The target is a phage head closure protein from Anaerostipes hadrus.

Target sequence: MSRTYDRPISIQRINETTETWEDAYKVHASINKTKADNQYLDAGSIRSKKNLTFEIRYFSDLEDISFNLQAYRIIYQGVPFSIEDYDDYMLQHRSVKILGVSY

Starting minibinder: SPSFRIELPDEEAARLGFSAVLEVRVEPGLSEATLIVNFASEEDARRVEELFRKYGVDAEREGRVVRIRSRMPLRALVRNARMYIRIIAHYLQ

Structure prediction before any mutation:
Amino acid sequence: MSRTYDRPISIQRINETTETWEDAYKVHASINKTKADNQYLDAGSIRSKKNLTFEIRYFSDLEDISFNLQAYRIIYQGVPFSIEDYDDYMLQHRSVKILGVSY
Amino acid sequence: SPSFRIELPDEEAARLGFSAVLEVRVEPGLSEATLIVNFASEEDARRVEELFRKYGVDAEREGRVVRIRSRMPLRALVRNARMYIRIIAHYLQ
């Protein structure tokens, strides 16, 4: 199945001096739920966390994300997602899969 | 504070050409971890120290050993350490 990068997202970086989030990159992603990420509801709450995989085309500035996962987050449709994993598939610099978990 | 350590399995260390140990001090909120990597050469250690420091990561070298310190939620520490090992392996190939 071909990849369609059609969902706009913002990747933000924390400004450690001001303690505010600033837009670092605005890119388009292919977004999927993972098999393991949406099956567990915390104590039956409707506030269960959403786990999404954001696949984006690789670009070299993304390297900083791989070293500093905790300094970045993704905004998708106004909802912030923490970055829990970063995978440059087979280290081929083609696409990157980022596992995001909603706040 | 509870602590634990996870070693890179010997089989993987032999394949990669360096050994690694993750030492974790568990705390509420943010835990502390040190990834301790022992390289085959001082030159490799110096290159890795420089790479991590370039990206703002707390890395210090003594001889062939680099210690990389992190502070983040516990659930992320082991995954982050595995990602660092992949980065190091790729960089040195």

All structures and binding effects here are computed by a model, not measured.

Binder M83, in helix 3, rests against target S66, L69 and Y86. Is the M83R mutant predicted to bind better or worse than the starting design?

Result: Better. Arginine keeps the L69 and Y86 contacts and hydrogen-bonds to the S66 backbone, although binder I87 loses touch with S66. The site probably suits a long nonpolar stem with a hydrogen-bond donor at its tip. This mutant becomes the working design.

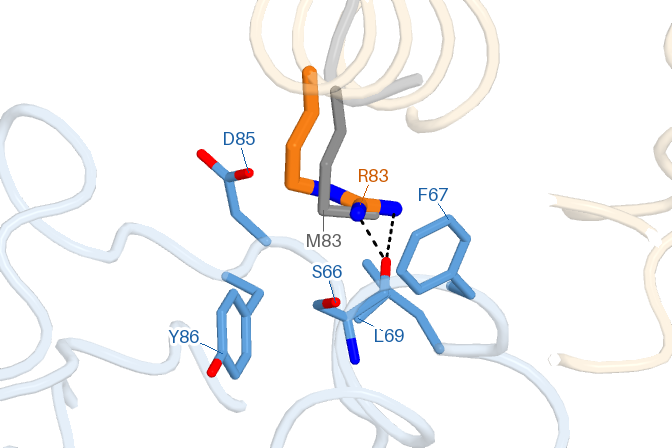
M83R near target S66, L69, D85 and Y86, with the old side chain gray, the new one orange and target residues blue. These views use one predicted model apiece and draw its polar contacts as dashes; the text counts only contacts that most of the models share.

Binder A76, in helix 3, only grazes target E84. How does A76V affect the predicted favourability of binding?

Result: It goes up. Valine sits firmly against E84, and its extra carbons probably fill space that alanine left open. A76V is carried forward.

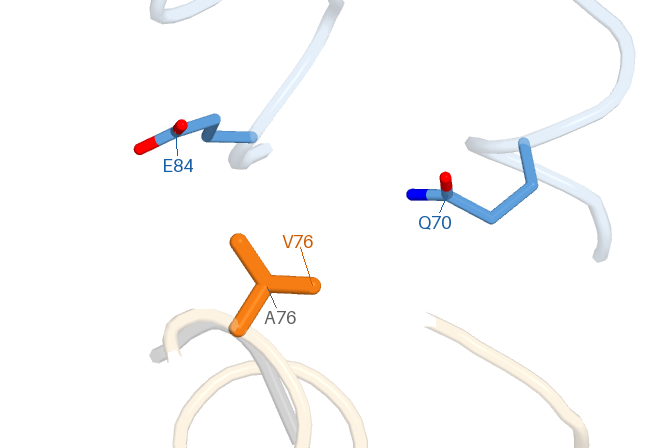
A76V near target Q70 and E84.

Binder R83 now contacts target S66, L69 and Y86, hydrogen-bonds to the S66 backbone and forms a salt bridge with D85. Is the reversion R83M a predicted gain-of-affinity substitution?

Result: No, predicted affinity falls sharply. Methionine reaches S66, L69 and Y86 but makes neither polar interaction, suggesting that arginine's value lies in its charged tip. R83 stays.

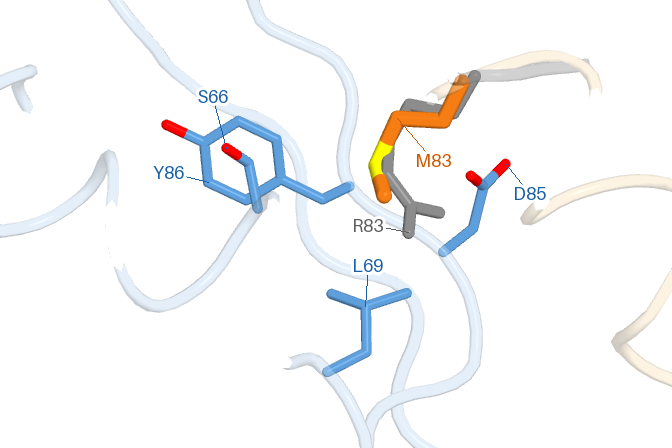
R83M near target S66, L69, D85 and Y86.

Binder P73, in a loop, touches target Q70, while binder Y84, in helix 3, lies against target F67 and hydrogen-bonds to its backbone. Would P73L with Y84F improve on the working design?

Result: Yes, a predicted improvement. L73 only brushes target E84, and F84 keeps the F67 contact without the hydrogen bond. Binder R83 gains hydrogen bonds to target S66 and the Y86 backbone, so better seating of this arginine may explain the gain. Neither substitution can be credited alone, and both are kept.

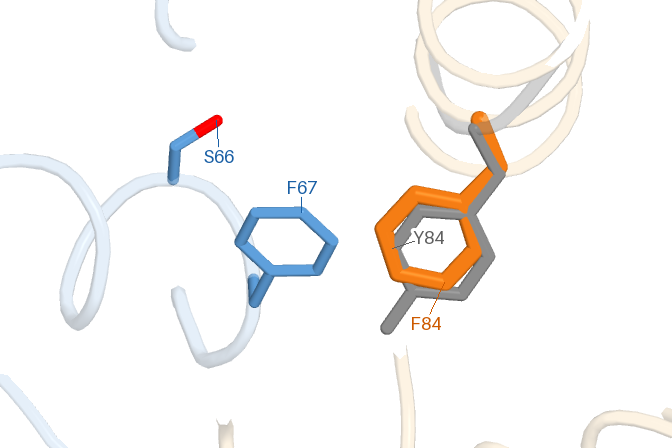
Y84F near target S66 and F67.

Binder E32, in strand 3, has no lasting target contact, and binder N80, in helix 3, lightly touches target S66 and L69. Should E32R with N80T bind better or worse?

Result: Worse, by prediction. R32 makes no stable contact either, and T80 retains only a faint one with L69. This mutant alone cannot separate the two effects, and neither substitution is kept.

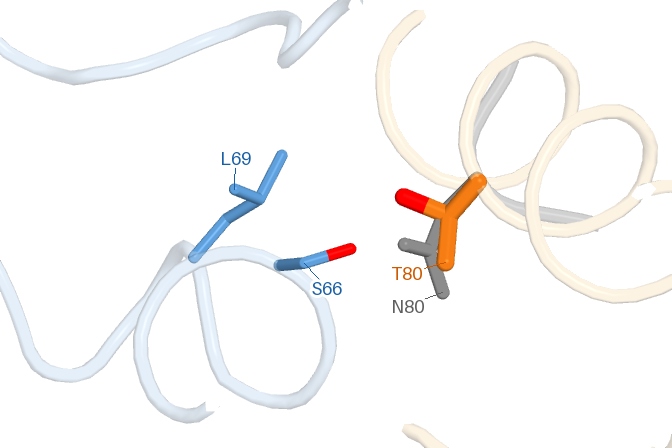
N80T near target S66 and L69.

Binder N80 sits just within reach of target S66 and L69. What does N80T alone do to the computed favourability of binding?

Result: It goes down, even though binder R83 gains a salt bridge with target D85. Threonine again misses S66, and its branch near the backbone may fit poorly here. N80T could therefore account for the previous loss. N80 stays.

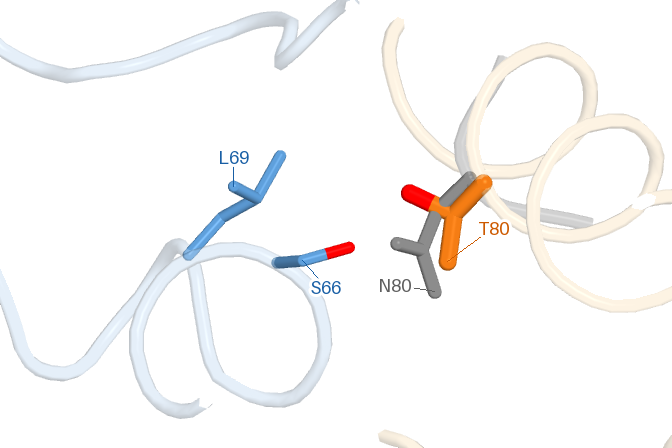
N80T near target S66 and L69.

Binder L51, in helix 2, leans on target F67. Does L51M raise predicted affinity?

Result: No, it is about the same. Methionine keeps the F67 contact, probably because it is also nonpolar and similar in size. The working design retains leucine.

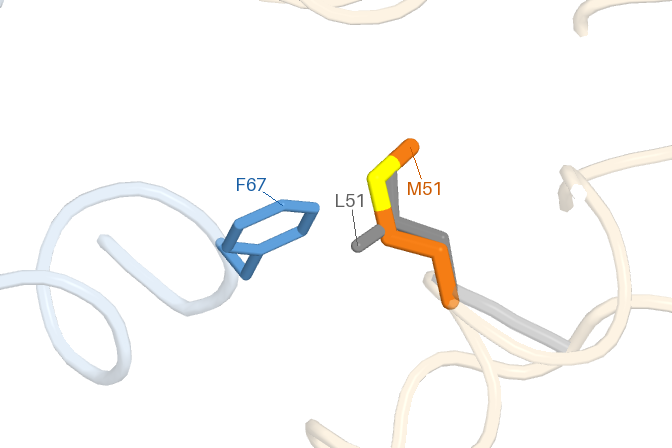
L51M beside target F67.

Binder L51 contacts target F67, while binder R79, in helix 3, touches target D85 and holds E84 through a salt bridge and a hydrogen bond to its backbone. Would L51R with R79K be a step forward?

Result: No, a large predicted setback. R51 scarcely reaches F67, and K79 only skims target E84, D85 and L99. Binder R83 also loses its hydrogen bonds to target S66 and the Y86 backbone. A charge may suit the F67 patch poorly, and lysine may lack arginine's reach and bonding geometry, but the effects cannot be separated. Both are dropped.

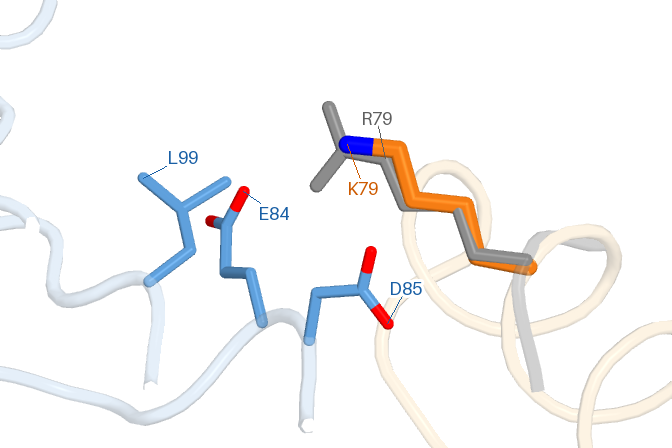
R79K near target E84, D85 and L99.

Binder P2, in a loop at the start of the chain, has no persistent target contact. Is P2R expected to bind better or worse?

Result: Neither, it is about the same. Arginine finds no steady partner either, which probably explains the neutral outcome. P2 stays.

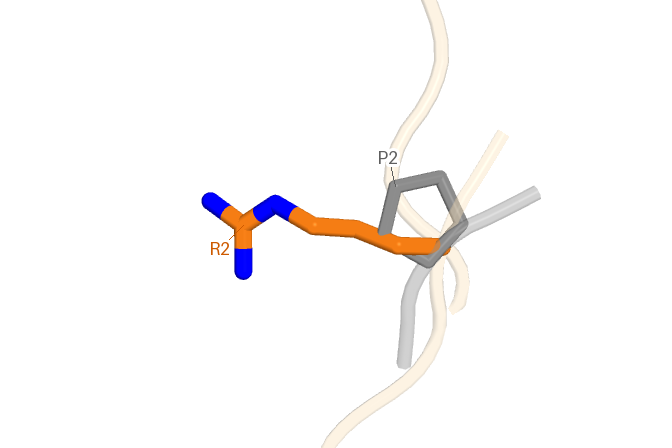
P2R, with no target residue close enough to draw.

Binder R83 lies against target S66, L69 and Y86, hydrogen-bonding to S66 and to the backbones of S66 and Y86. How does the predicted favourability of binding respond to R83F?

Result: It drops steeply. The mutant cannot be placed reliably on the target, so its contacts are uncertain. Phenylalanine's side chain cannot donate those hydrogen bonds, a likely reason for the loss. R83 remains.

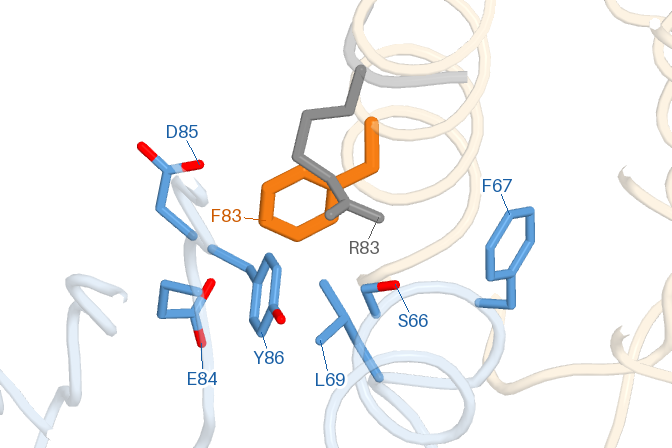
R83F near target S66, L69, D85 and Y86.

Binder N80 makes only glancing contact with target S66 and L69. Is N80I expected to gain affinity?

Result: No, predicted affinity is much lower, and no dependable binding arrangement emerges. Isoleucine, like threonine, branches near the backbone, so both may fit badly where asparagine is accommodated. N80 is retained.

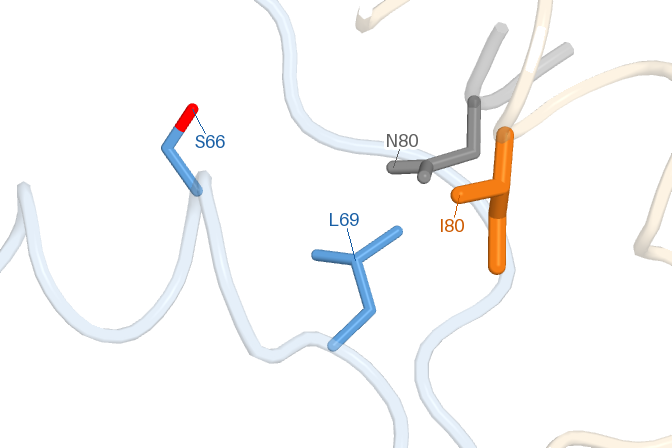
N80I near target S66 and L69.

Binder E12, in helix 1, has no steady target partner, and binder N80 brushes target S66 and L69. Would E12R with N80T improve the working design?

Result: No, the predicted setback is large. R12 makes no lasting contact, and T80 just reaches L69. The loss exceeds that of N80T alone, hinting at an added cost from E12R that the contacts do not explain. Neither is kept.

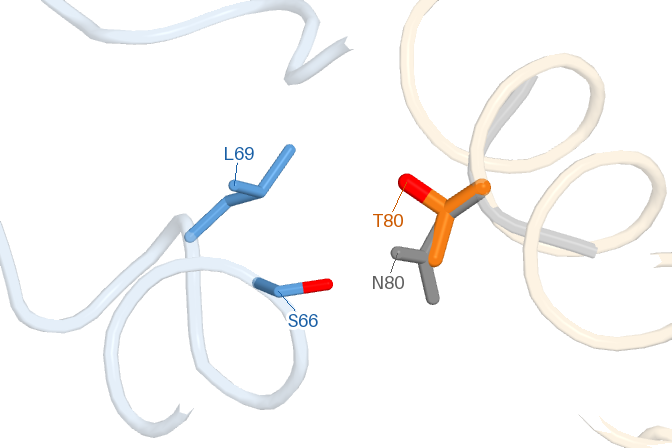
N80T near target S66 and L69.

Binder K54, in helix 2, makes no sustained target contact, while binder I87, in helix 3, touches target F67. Does K54R with I87V bind better or worse in the model?

Result: Worse. R54 gains no partner and V87 still meets F67, but binder R83 loses a hydrogen bond to target S66 and its contact with L69. The smaller valine may support this region less well, though it was not tested alone. Both are set aside.

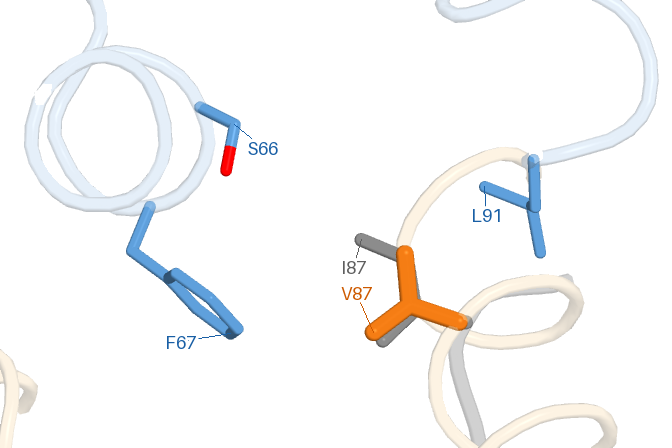
I87V near target S66, F67 and L91.

Binder V57, in a loop, nestles against target F67. What happens to the computed favourability of binding with V57L?

Result: It falls a long way. Leucine still touches F67, but binder R83 loses its hydrogen bonds to target S66 and the Y86 backbone. The longer side chain may nudge the binder out of position. V57 stays.

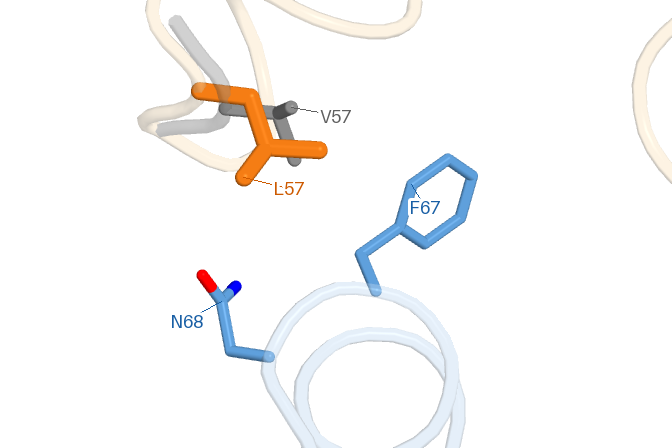
V57L near target F67 and N68.

Binder V76 presses against target E84. Is V76N a gain-of-affinity substitution in the model?

Result: No, predicted affinity is greatly reduced. Asparagine keeps the E84 contact, yet binder R83 loses the same two hydrogen bonds. Since valine also beats alanine, the position appears to want nonpolar bulk despite its charged neighbour. V76 remains.

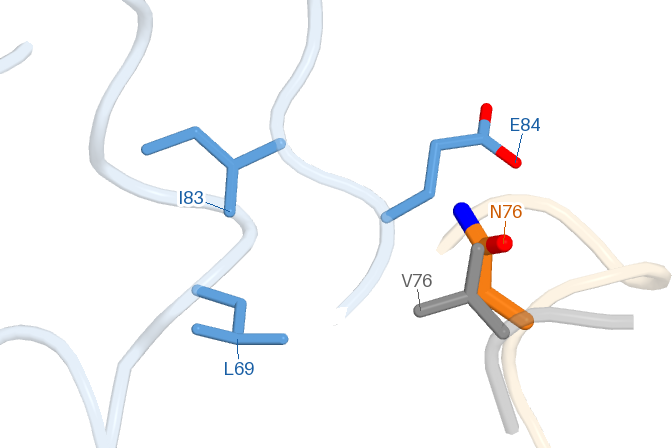
V76N near target L69, I83 and E84.

Binder Y55, in helix 2, spans target E63, D64 and F67 and makes a backbone hydrogen bond with N68. Would switching to Y55W be an improvement?

Result: No, it is a major predicted setback. Tryptophan preserves all these contacts, so they do not explain the loss, though its larger ring may fit less comfortably. Y55 stays.

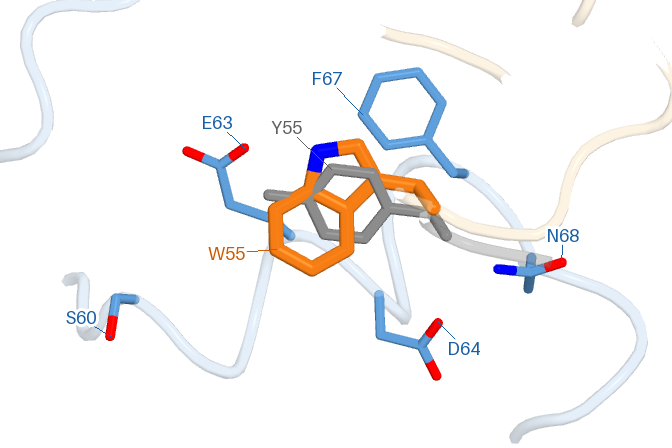
Y55W near target E63, D64, F67 and N68.

Binder R71, in strand 5, has only marginal contact with target Q70. Is R71L predicted to bind better or worse?

Result: Far worse, and the mutant's position on the target is uncertain. So faint a contact does not account for this, and arginine may instead matter through its charge or the binder's fold. R71 is retained.

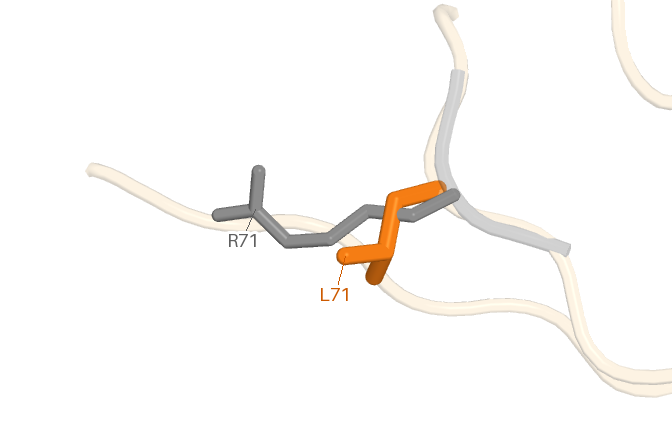
R71L laid onto the earlier design's pose, with no target residue close enough to draw.

Binder R83 hydrogen-bonds to target S66 and the S66 and Y86 backbones, and also touches L69. How does R83H change the predicted favourability of binding?

Result: It goes down sharply. Histidine keeps both backbone hydrogen bonds but loses the additional bond to S66 and the L69 contact. Reaching the backbone seems insufficient without arginine's length and charge. R83 stays.

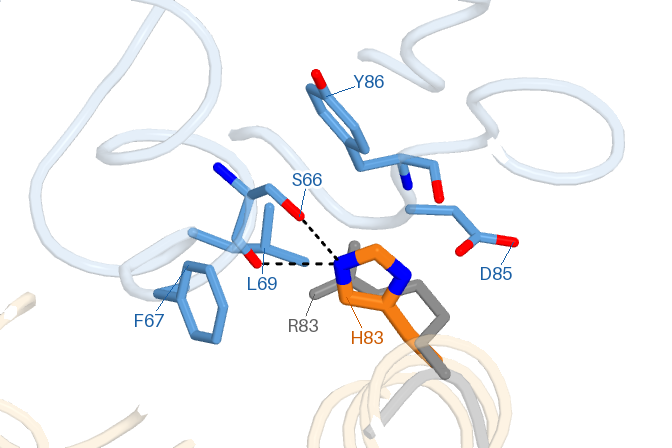
R83H near target S66, L69, D85 and Y86.

Binder L51 sits against target F67. Does L51F bring a predicted gain in affinity?

Result: No, it brings a large loss. Phenylalanine still meets F67, but binder Y55 loses contact with target D64. Methionine was tolerated here, so the rigid ring may be crowding its neighbours. L51 stays.

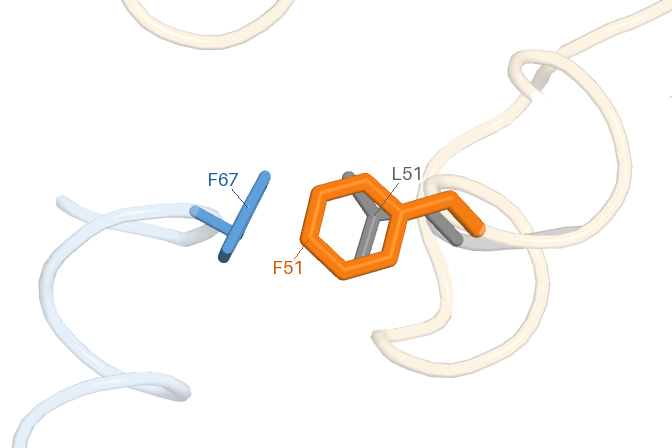
L51F beside target F67.

The best design carries P73L, A76V, M83R and Y84F. It is predicted to bind far better than the starting design, with a confidently modelled interface.

Final sequence: SPSFRIELPDEEAARLGFSAVLEVRVEPGLSEATLIVNFASEEDARRVEELFRKYGVDAEREGRVVRIRSRMLLRVLVRNARRFIRIIAHYLQ

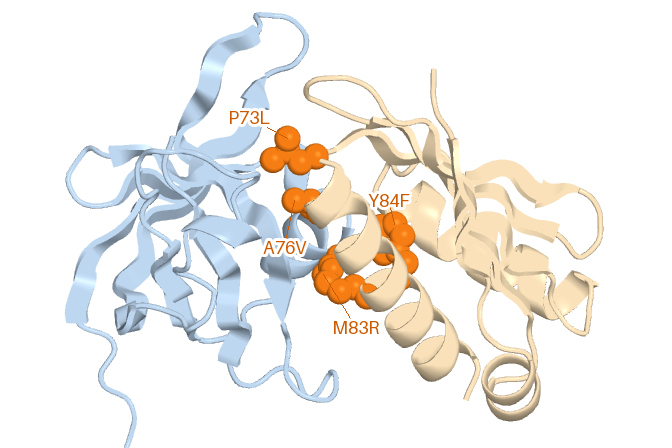
The final complex, with the target pale blue, the binder pale orange and side chains that differ from the start as orange spheres.

The predictions favor a closely fitted nonpolar cluster around target F67, made of binder L51, F52, Y55, V57, F84 and I87. Methionine is tolerated at 51, but the bulkier L51F, Y55W and V57L all fare much worse. The support for F84 comes only in combination with L73.

They also favor arginine at binder position 83, lying against target L69 and hydrogen-bonding to S66 and Y86. Methionine, phenylalanine and histidine are all poor replacements. Target E84 is met by a compact nonpolar valine at binder 76 and salt bridges from binder R75 and R79, although R75 also lies near the like-charged target K49. Binder M72 and H90 add contacts with target Q70 and L91, respectively.

On these predictions, avoid asparagine at binder 76, side chains branched near the backbone at 80, and leucine at 71. Look beyond the substituted residue as well, since several weaker mutants keep their local contact while binder R83 loses hydrogen bonds.